Interviewer: The target is a PEP-utilising enzyme mobile domain-containing protein from Bacteria candidate phyla.

Target sequence: MQQIKGFAGSQGSVTDIARVLLDINEIGKFEAGNILVTVSTSPQWTPIMRLASAIVTDIGGSLSHAAIVSREFGIPAVVGTKKATKTIKDGQKITVDGSKGIVYLS

Starting binder sequence: SEKQVEAARKVFREIQDDPDEIGYFLPYVVNQPMETARRVLEMMKEEAEDPLLREMVDKMLKEGMESKEALKRKFKELYEEYRRSQ

Predicted complex (target, then binder):
């Protein structure tokens, strides 16, 4: 499998290590510069979204918290992928193309 | 690493006036390796503008650095007190 499609949440492209966080209690494995991969985001995720190089979510559209906040922070985002948390392995190097709404799994 | 501390500095500068964001940020900090957590907390102590926030961070540094578990426990105790004062 080479790619996952979603919606273009916030423009830009970046390649980095994915951290798959299924809930906020897993926050300790996240490092600045990682790509955050999660189901959705809400205000409690905002500090680590500021640290992320890109955001990928399973649910949401262009008006979701993840998309809106990512645009405000200038961070690439692909939202509404439906399956990113189940397809991307924690620690996997991925490319997030927020302009095209595509995640490449190299 | 220095990249981790500098990233945390930029975030802290943007959020320190919001007690809820402090409460979301510190769990990230205290779950880092102890040396990184120490360096971030030292930066926060140096840059905090609110004396109560600075006091909380200072106590975490003085009383919580024995272990990761001690640091997490001290955070929970002190943040509850700090948040009530906000």
């Amino acid at each position: 499998m080479q790619q996952i499609k979603g919606f273009a949440g916030s423009q830009g492209s970046v390649t980095d290590i994915a951290r798959v966080l299924l809930d906020i209690n897993e926050i300790g494995k996240f490092e600045a510069g990682n790509i955050l991969v999660t189901v959705s985001t809400s205000p409690q995720w905002t500090p680590i979204m500021r640290l992320a190089s890109a955001i990928v979510t399973d649910i949401g559209g262009s008006l979701s918290h993840a998309a809106i906040v990512s645009r405000e922070f200038g961070i690439p985002a692909v939202v509404g992928t439906k399956k990113a948390t189940k397809t991307i392995k924690d620690g996997q190097k991925i490319t997030v193309d927020g302009s095209k709404g595509i995640v490449y799994l190299s | 690493s220095e990249k981790q501390v500098e990233a945390a500095r930029k975030v802290f500068r943007e959020i320190q006036d919001d007690p809820d964001e402090i409460g979301y940020f510190l769990p990230y900090v205290v779950n880092q390796p102890m040396e990184t957590a120490r360096r971030v907390l030292e930066m926060m102590k140096e840059e905090a503008e609110d004396p109560l926030l600075r006091e909380m961070v200072d106590k975490m540094l003085k009383e919580g650095m024995e272990s990761k578990e001690a640091l997490k426990r001290k955070f929970k105790e002190l943040y509850e007190e700090y948040r009530r004062s906000q």

Designer: Every structure here, and every gain, loss or lack of change, is a computed estimate rather than a measurement.

Interviewer: What does Q4E+E21D do to the starting design?

Designer: It brings a large predicted loss. Binder Q4, in helix 1, lies against target E31 and A32 and hydrogen-bonds to the A32 backbone, while binder E21, in helix 2, forms a salt bridge with target R50. With both replaced, the binder has no reliable modelled placement. A negative charge beside target E31 and a shorter reach toward R50 could each contribute.

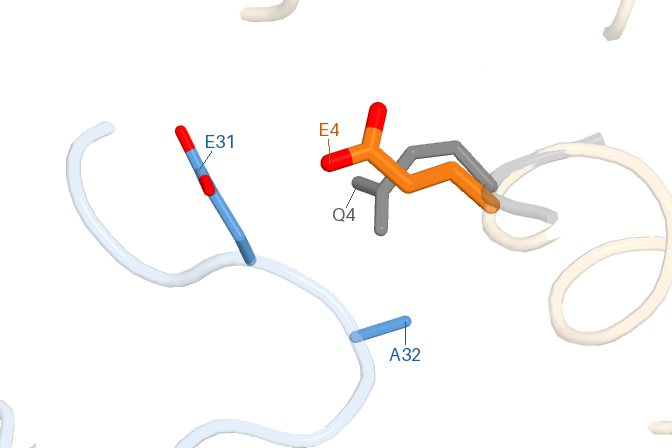
Q4E near target E31 and A32, with the old side chain gray, the new one orange and target residues blue. Only one of the repeated predictions is pictured each time, with dashes for its possible hydrogen bonds; only those that persist from model to model count as bonds in the text.

Interviewer: And Y82W?

Designer: Predicted binding is essentially unchanged. This position in binder helix 5 makes no lasting contact with the target as either tyrosine or tryptophan, so the larger ring seems to have nothing to engage. The starting design stays.

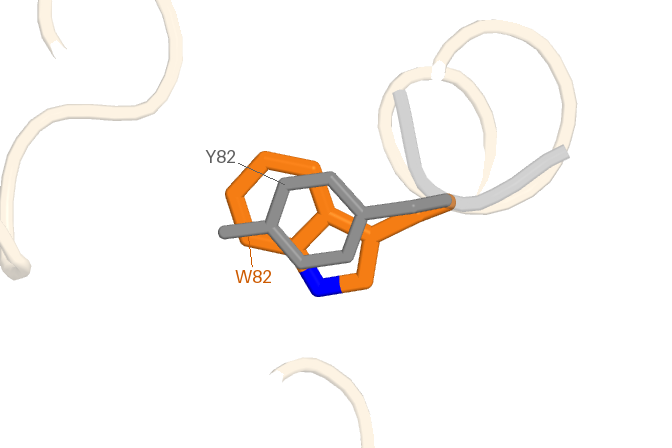
Y82W, with no target residue near enough to be drawn.

Interviewer: How does V11T+F25M compare?

Designer: This candidate is a much poorer predicted binder. V11 in binder helix 1 rests against target R50 and L51, and F25 in helix 2 against target P47. Afterward, no dependable bound arrangement emerges. Threonine puts a hydroxyl into a largely nonpolar contact, and methionine trades a flat ring for a flexible chain, but their effects cannot be separated.

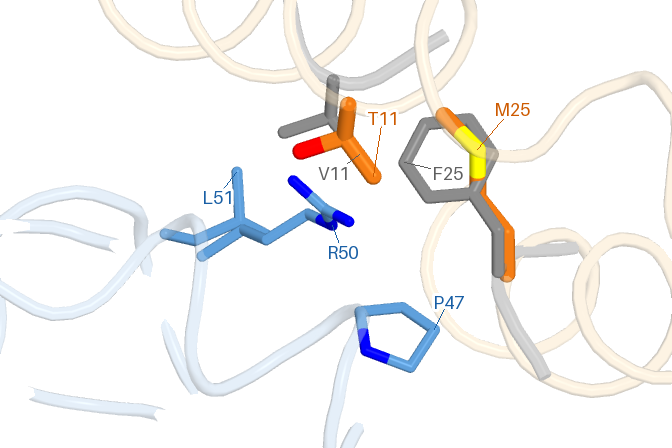
V11T+F25M with target P47, R50 and L51.

Interviewer: What about Q4L+A48S?

Designer: The pair is computed to be unfavorable. Binder L4 loses glutamine's contacts with target E31 and A32, and its side chain cannot hydrogen-bond. Binder position 48, in a loop, has no steady contact before or after. That makes Q4L the likelier cause, though it is not isolated. Binder Y28 gains contact with target G28 and a hydrogen bond to the backbone of target F30, apparently without compensating.

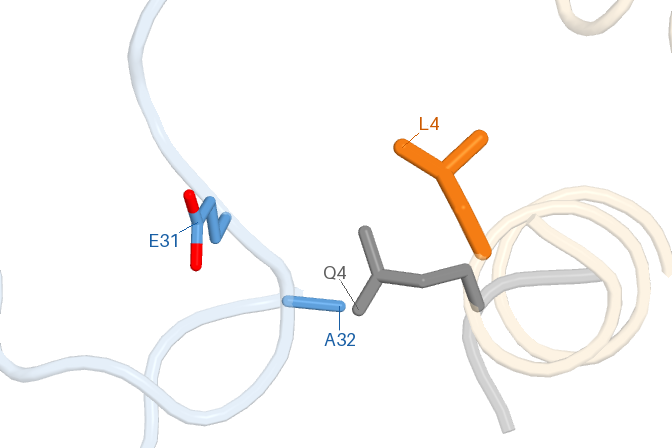
Q4L beside target E31 and A32.

Interviewer: What happens with V11Y+N31T?

Designer: The predicted loss is large. Binder Y11 keeps target R50 but meets P47 in place of L51. In helix 2, binder N31 rests on target G28, whereas threonine only grazes I27 and G28. Binder I15 also loses target R50, and binder K10 comes near that arginine, positive beside positive. The bulky tyrosine may be disturbing the fit of helix 1, although threonine could share the blame.

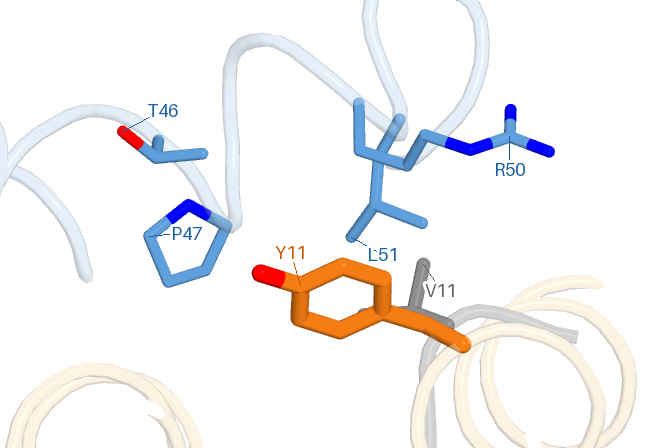
V11Y among target T46, P47, R50 and L51.

Interviewer: And E21D by itself?

Designer: It makes a poorer predicted binder than the starting design. The salt bridge to target R50 disappears, and binder D21 merely brushes target P47. Aspartate keeps the charge but is one carbon shorter, which suggests that reach matters. The loss is smaller than with Q4E+E21D, so Q4E appears to add a cost in that pair.

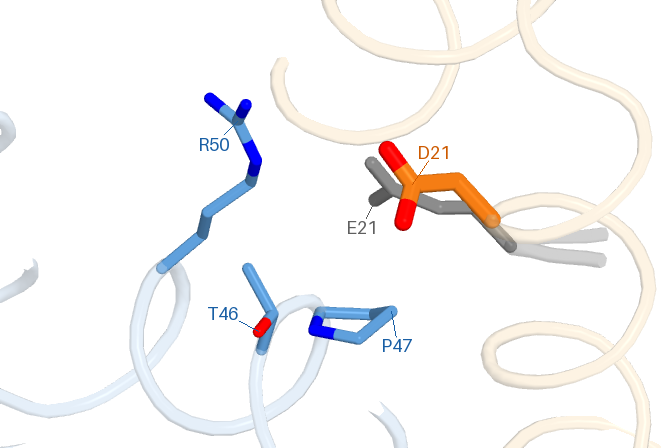
E21D near target T46, P47 and R50.

Interviewer: What comes of Y24S+N31H?

Designer: A predicted loss. Y24, in binder helix 2, spreads its ring across target P43, Q44 and P47, while serine retains only P47. Binder position 31 shifts from target G28 to I27 as histidine. Losing the broad aromatic cover is a plausible cause, but histidine's part is unresolved.

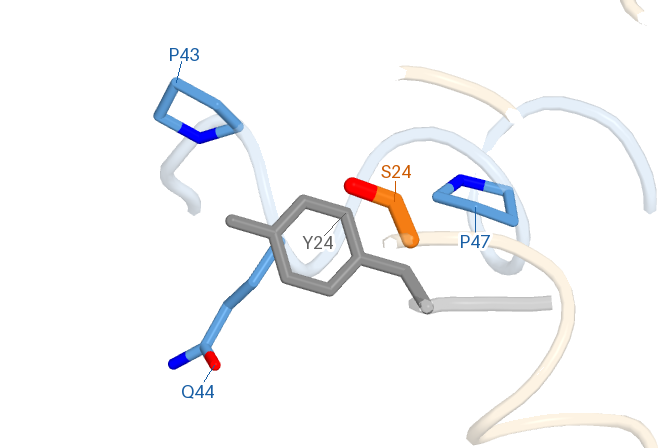
Y24S with target P43, Q44 and P47.

Interviewer: How does Y28V fare?

Designer: It is computed to be strongly unfavorable. Y28, in binder helix 2, nestles against the hydrophobic patch of target I27, I48 and L51. With valine, the binder no longer settles into a trustworthy pose. Valine is hydrophobic too, but probably too short to span that patch, and this single replacement suggests the tyrosine is an anchor.

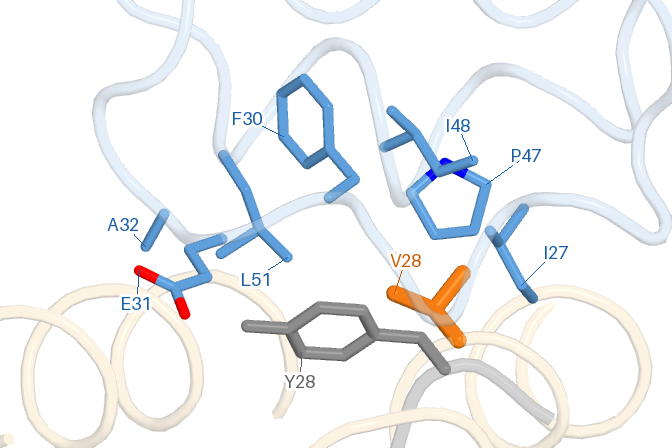
Y28V with target I27, F30, E31, A32, P47, I48 and L51.

Interviewer: What about Q32L?

Designer: That candidate is a poorer predicted binder. Q32, in the binder loop after helix 2, hydrogen-bonds to the backbone of target F30. Leucine gives up that bond and finds no stable contact in return, which may account for the loss.

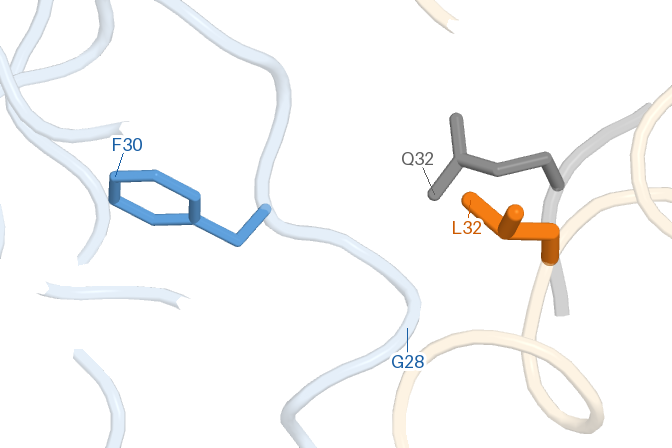
Q32L near target G28 and F30.

Interviewer: And A8N?

Designer: It gives a predicted gain and becomes the best design so far. Position 8, in binder helix 1, only skims target L51 as either alanine or asparagine, so its own contacts do not explain the result. Binder Y28, however, gains contact with target G28 and a hydrogen bond to the target F30 backbone. The benefit may be indirect, though those same additions accompany the predicted loss with Q4L+A48S.

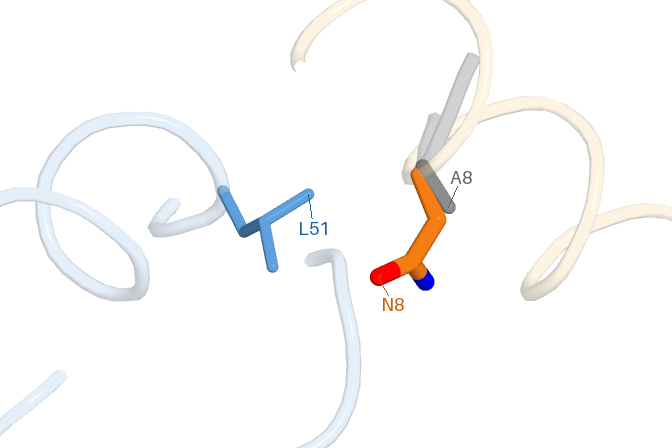
A8N beside target L51.

Interviewer: With N8 in place, what does P27F+N31L do?

Designer: The result is a better predicted binder, and both replacements carry forward. In binder helix 2, P27 has no persistent target contact, but phenylalanine reaches target I24 and I27. Binder position 31 goes from grazing target G28 to resting against N25. Binder Y28 adds target P47, while binder E21 loses its salt bridge with target R50. A ring suits those isoleucines, and removing proline may steady the helix, but neither replacement can take the credit alone.

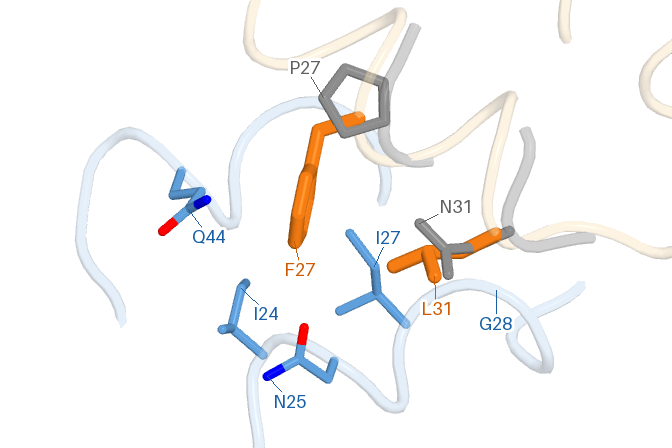
P27F+N31L with target I24, N25, I27, G28 and Q44.

Interviewer: What is the effect of E21A on that design?

Designer: A large predicted loss. Binder E21 now sits only loosely against target T46 and R50, and alanine loses even that, while binder Q4 gains contact with target A32. Such small changes do not explain the size of the loss. Glutamate's charge may still help near the arginine, provided it has the length that aspartate lacks.

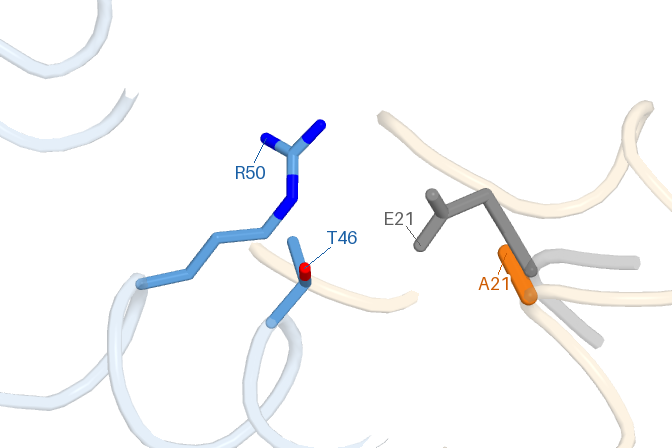
E21A near target T46 and R50.

Interviewer: How about P33V?

Designer: Compared with the best design so far, it is a far poorer predicted binder. P33, in a binder loop, lightly touches target G28, and valine loses that touch. Binder Q4 also loses target E31, and binder Y28 loses target G28 and P47. In exchange, the E21 salt bridge to target R50 returns, binder F25 meets target P47, and binder E35 meets target G28. This reshuffling suggests that the rigid proline helps position the surrounding interface.

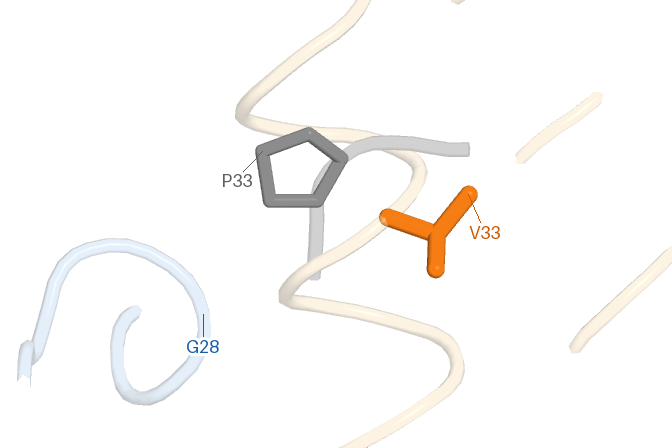
P33V beside target G28.

Interviewer: And I15Y?

Designer: It is computed to be unfavorable. I15, in binder helix 1, lies against target R50, whose long side chain offers nonpolar surface as well as charge. Tyrosine makes only glancing contact with target T46, R50 and F73. The larger residue seems to exchange a close fit for a loose one.

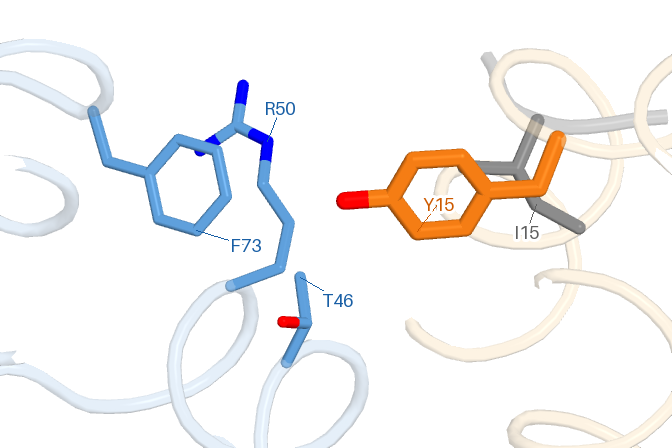
I15Y with target T46, R50 and F73.

Interviewer: What does Q32M give?

Designer: A predicted gain, making this the best design so far. In this background, binder Q32 no longer bonds to target F30 and only brushes G28, as does methionine. Binder Q4 gains contact with target A32, but that also happens with E21A, so the contacts leave the gain largely unexplained. Unlike leucine earlier, methionine has no hydrogen bond to sacrifice, which may be why the outcomes differ.

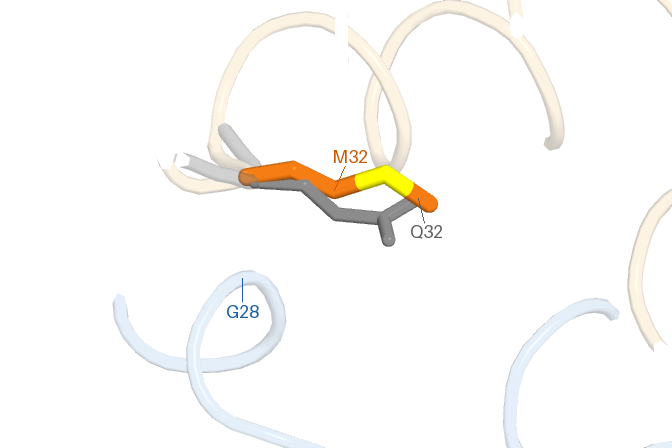
Q32M near target G28.

Interviewer: What about Y28F+M32H?

Designer: The pair is computed to be highly unfavorable, so Y28 and M32 stay. Binder Y28 contacts target I27, G28, P47, I48 and L51 and hydrogen-bonds to the F30 backbone, while binder M32 skims target G28. After the replacements, the model cannot place the binder with confidence. Phenylalanine keeps the ring but lacks the hydroxyl for that bond, a plausible cause, although histidine may also contribute.

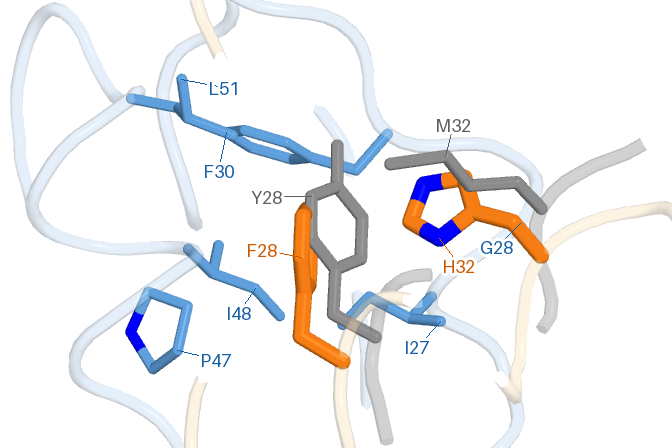
Y28F+M32H with target I27, G28, F30, P47, I48 and L51.

Interviewer: Which design is best overall?

Designer: The one carrying A8N+P27F+N31L+Q32M. It is a far better predicted binder than the start, with a confidently modelled interface.

Its sequence is: SEKQVEANRKVFREIQDDPDEIGYFLFYVVLMPMETARRVLEMMKEEAEDPLLREMVDKMLKEGMESKEALKRKFKELYEEYRRSQ

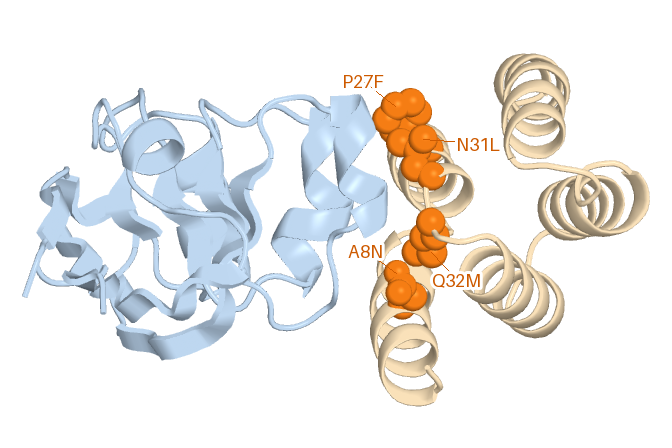
The whole final complex, with the target pale blue, the binder pale orange and the side chains that differ from the start as orange spheres.

Interviewer: What does this target want from a binder?

Designer: The predictions favor an aromatic face on binder helix 2. Y28 covers the target patch of I27, P47, I48 and L51 and bonds to the F30 backbone. Binder Y24 covers target P43, Q44 and P47, and binder F27 extends the face to target I24, I27 and Q44. Binder L31, favored together with F27, meets target N25.

On binder helix 1, they favor compact hydrophobic residues, with V11 against target R50 and L51 and I15 against R50. Binder E14 supplies a salt bridge to that arginine, though no candidate varies it, and neutral, polar Q4 bonds to the target A32 backbone. Binder N8, E21, M32 and P33 are also preferred despite little direct contact.

The predictions argue against shrinking binder Y28, shortening E21, enlarging I15 to tyrosine or trading P33 for valine. Less certainly, since the evidence comes from pairs, they disfavor a small residue at binder position 24, a bulky or polar one at 11, an acidic or hydrophobic one at 4, and removal of the Y28 hydroxyl.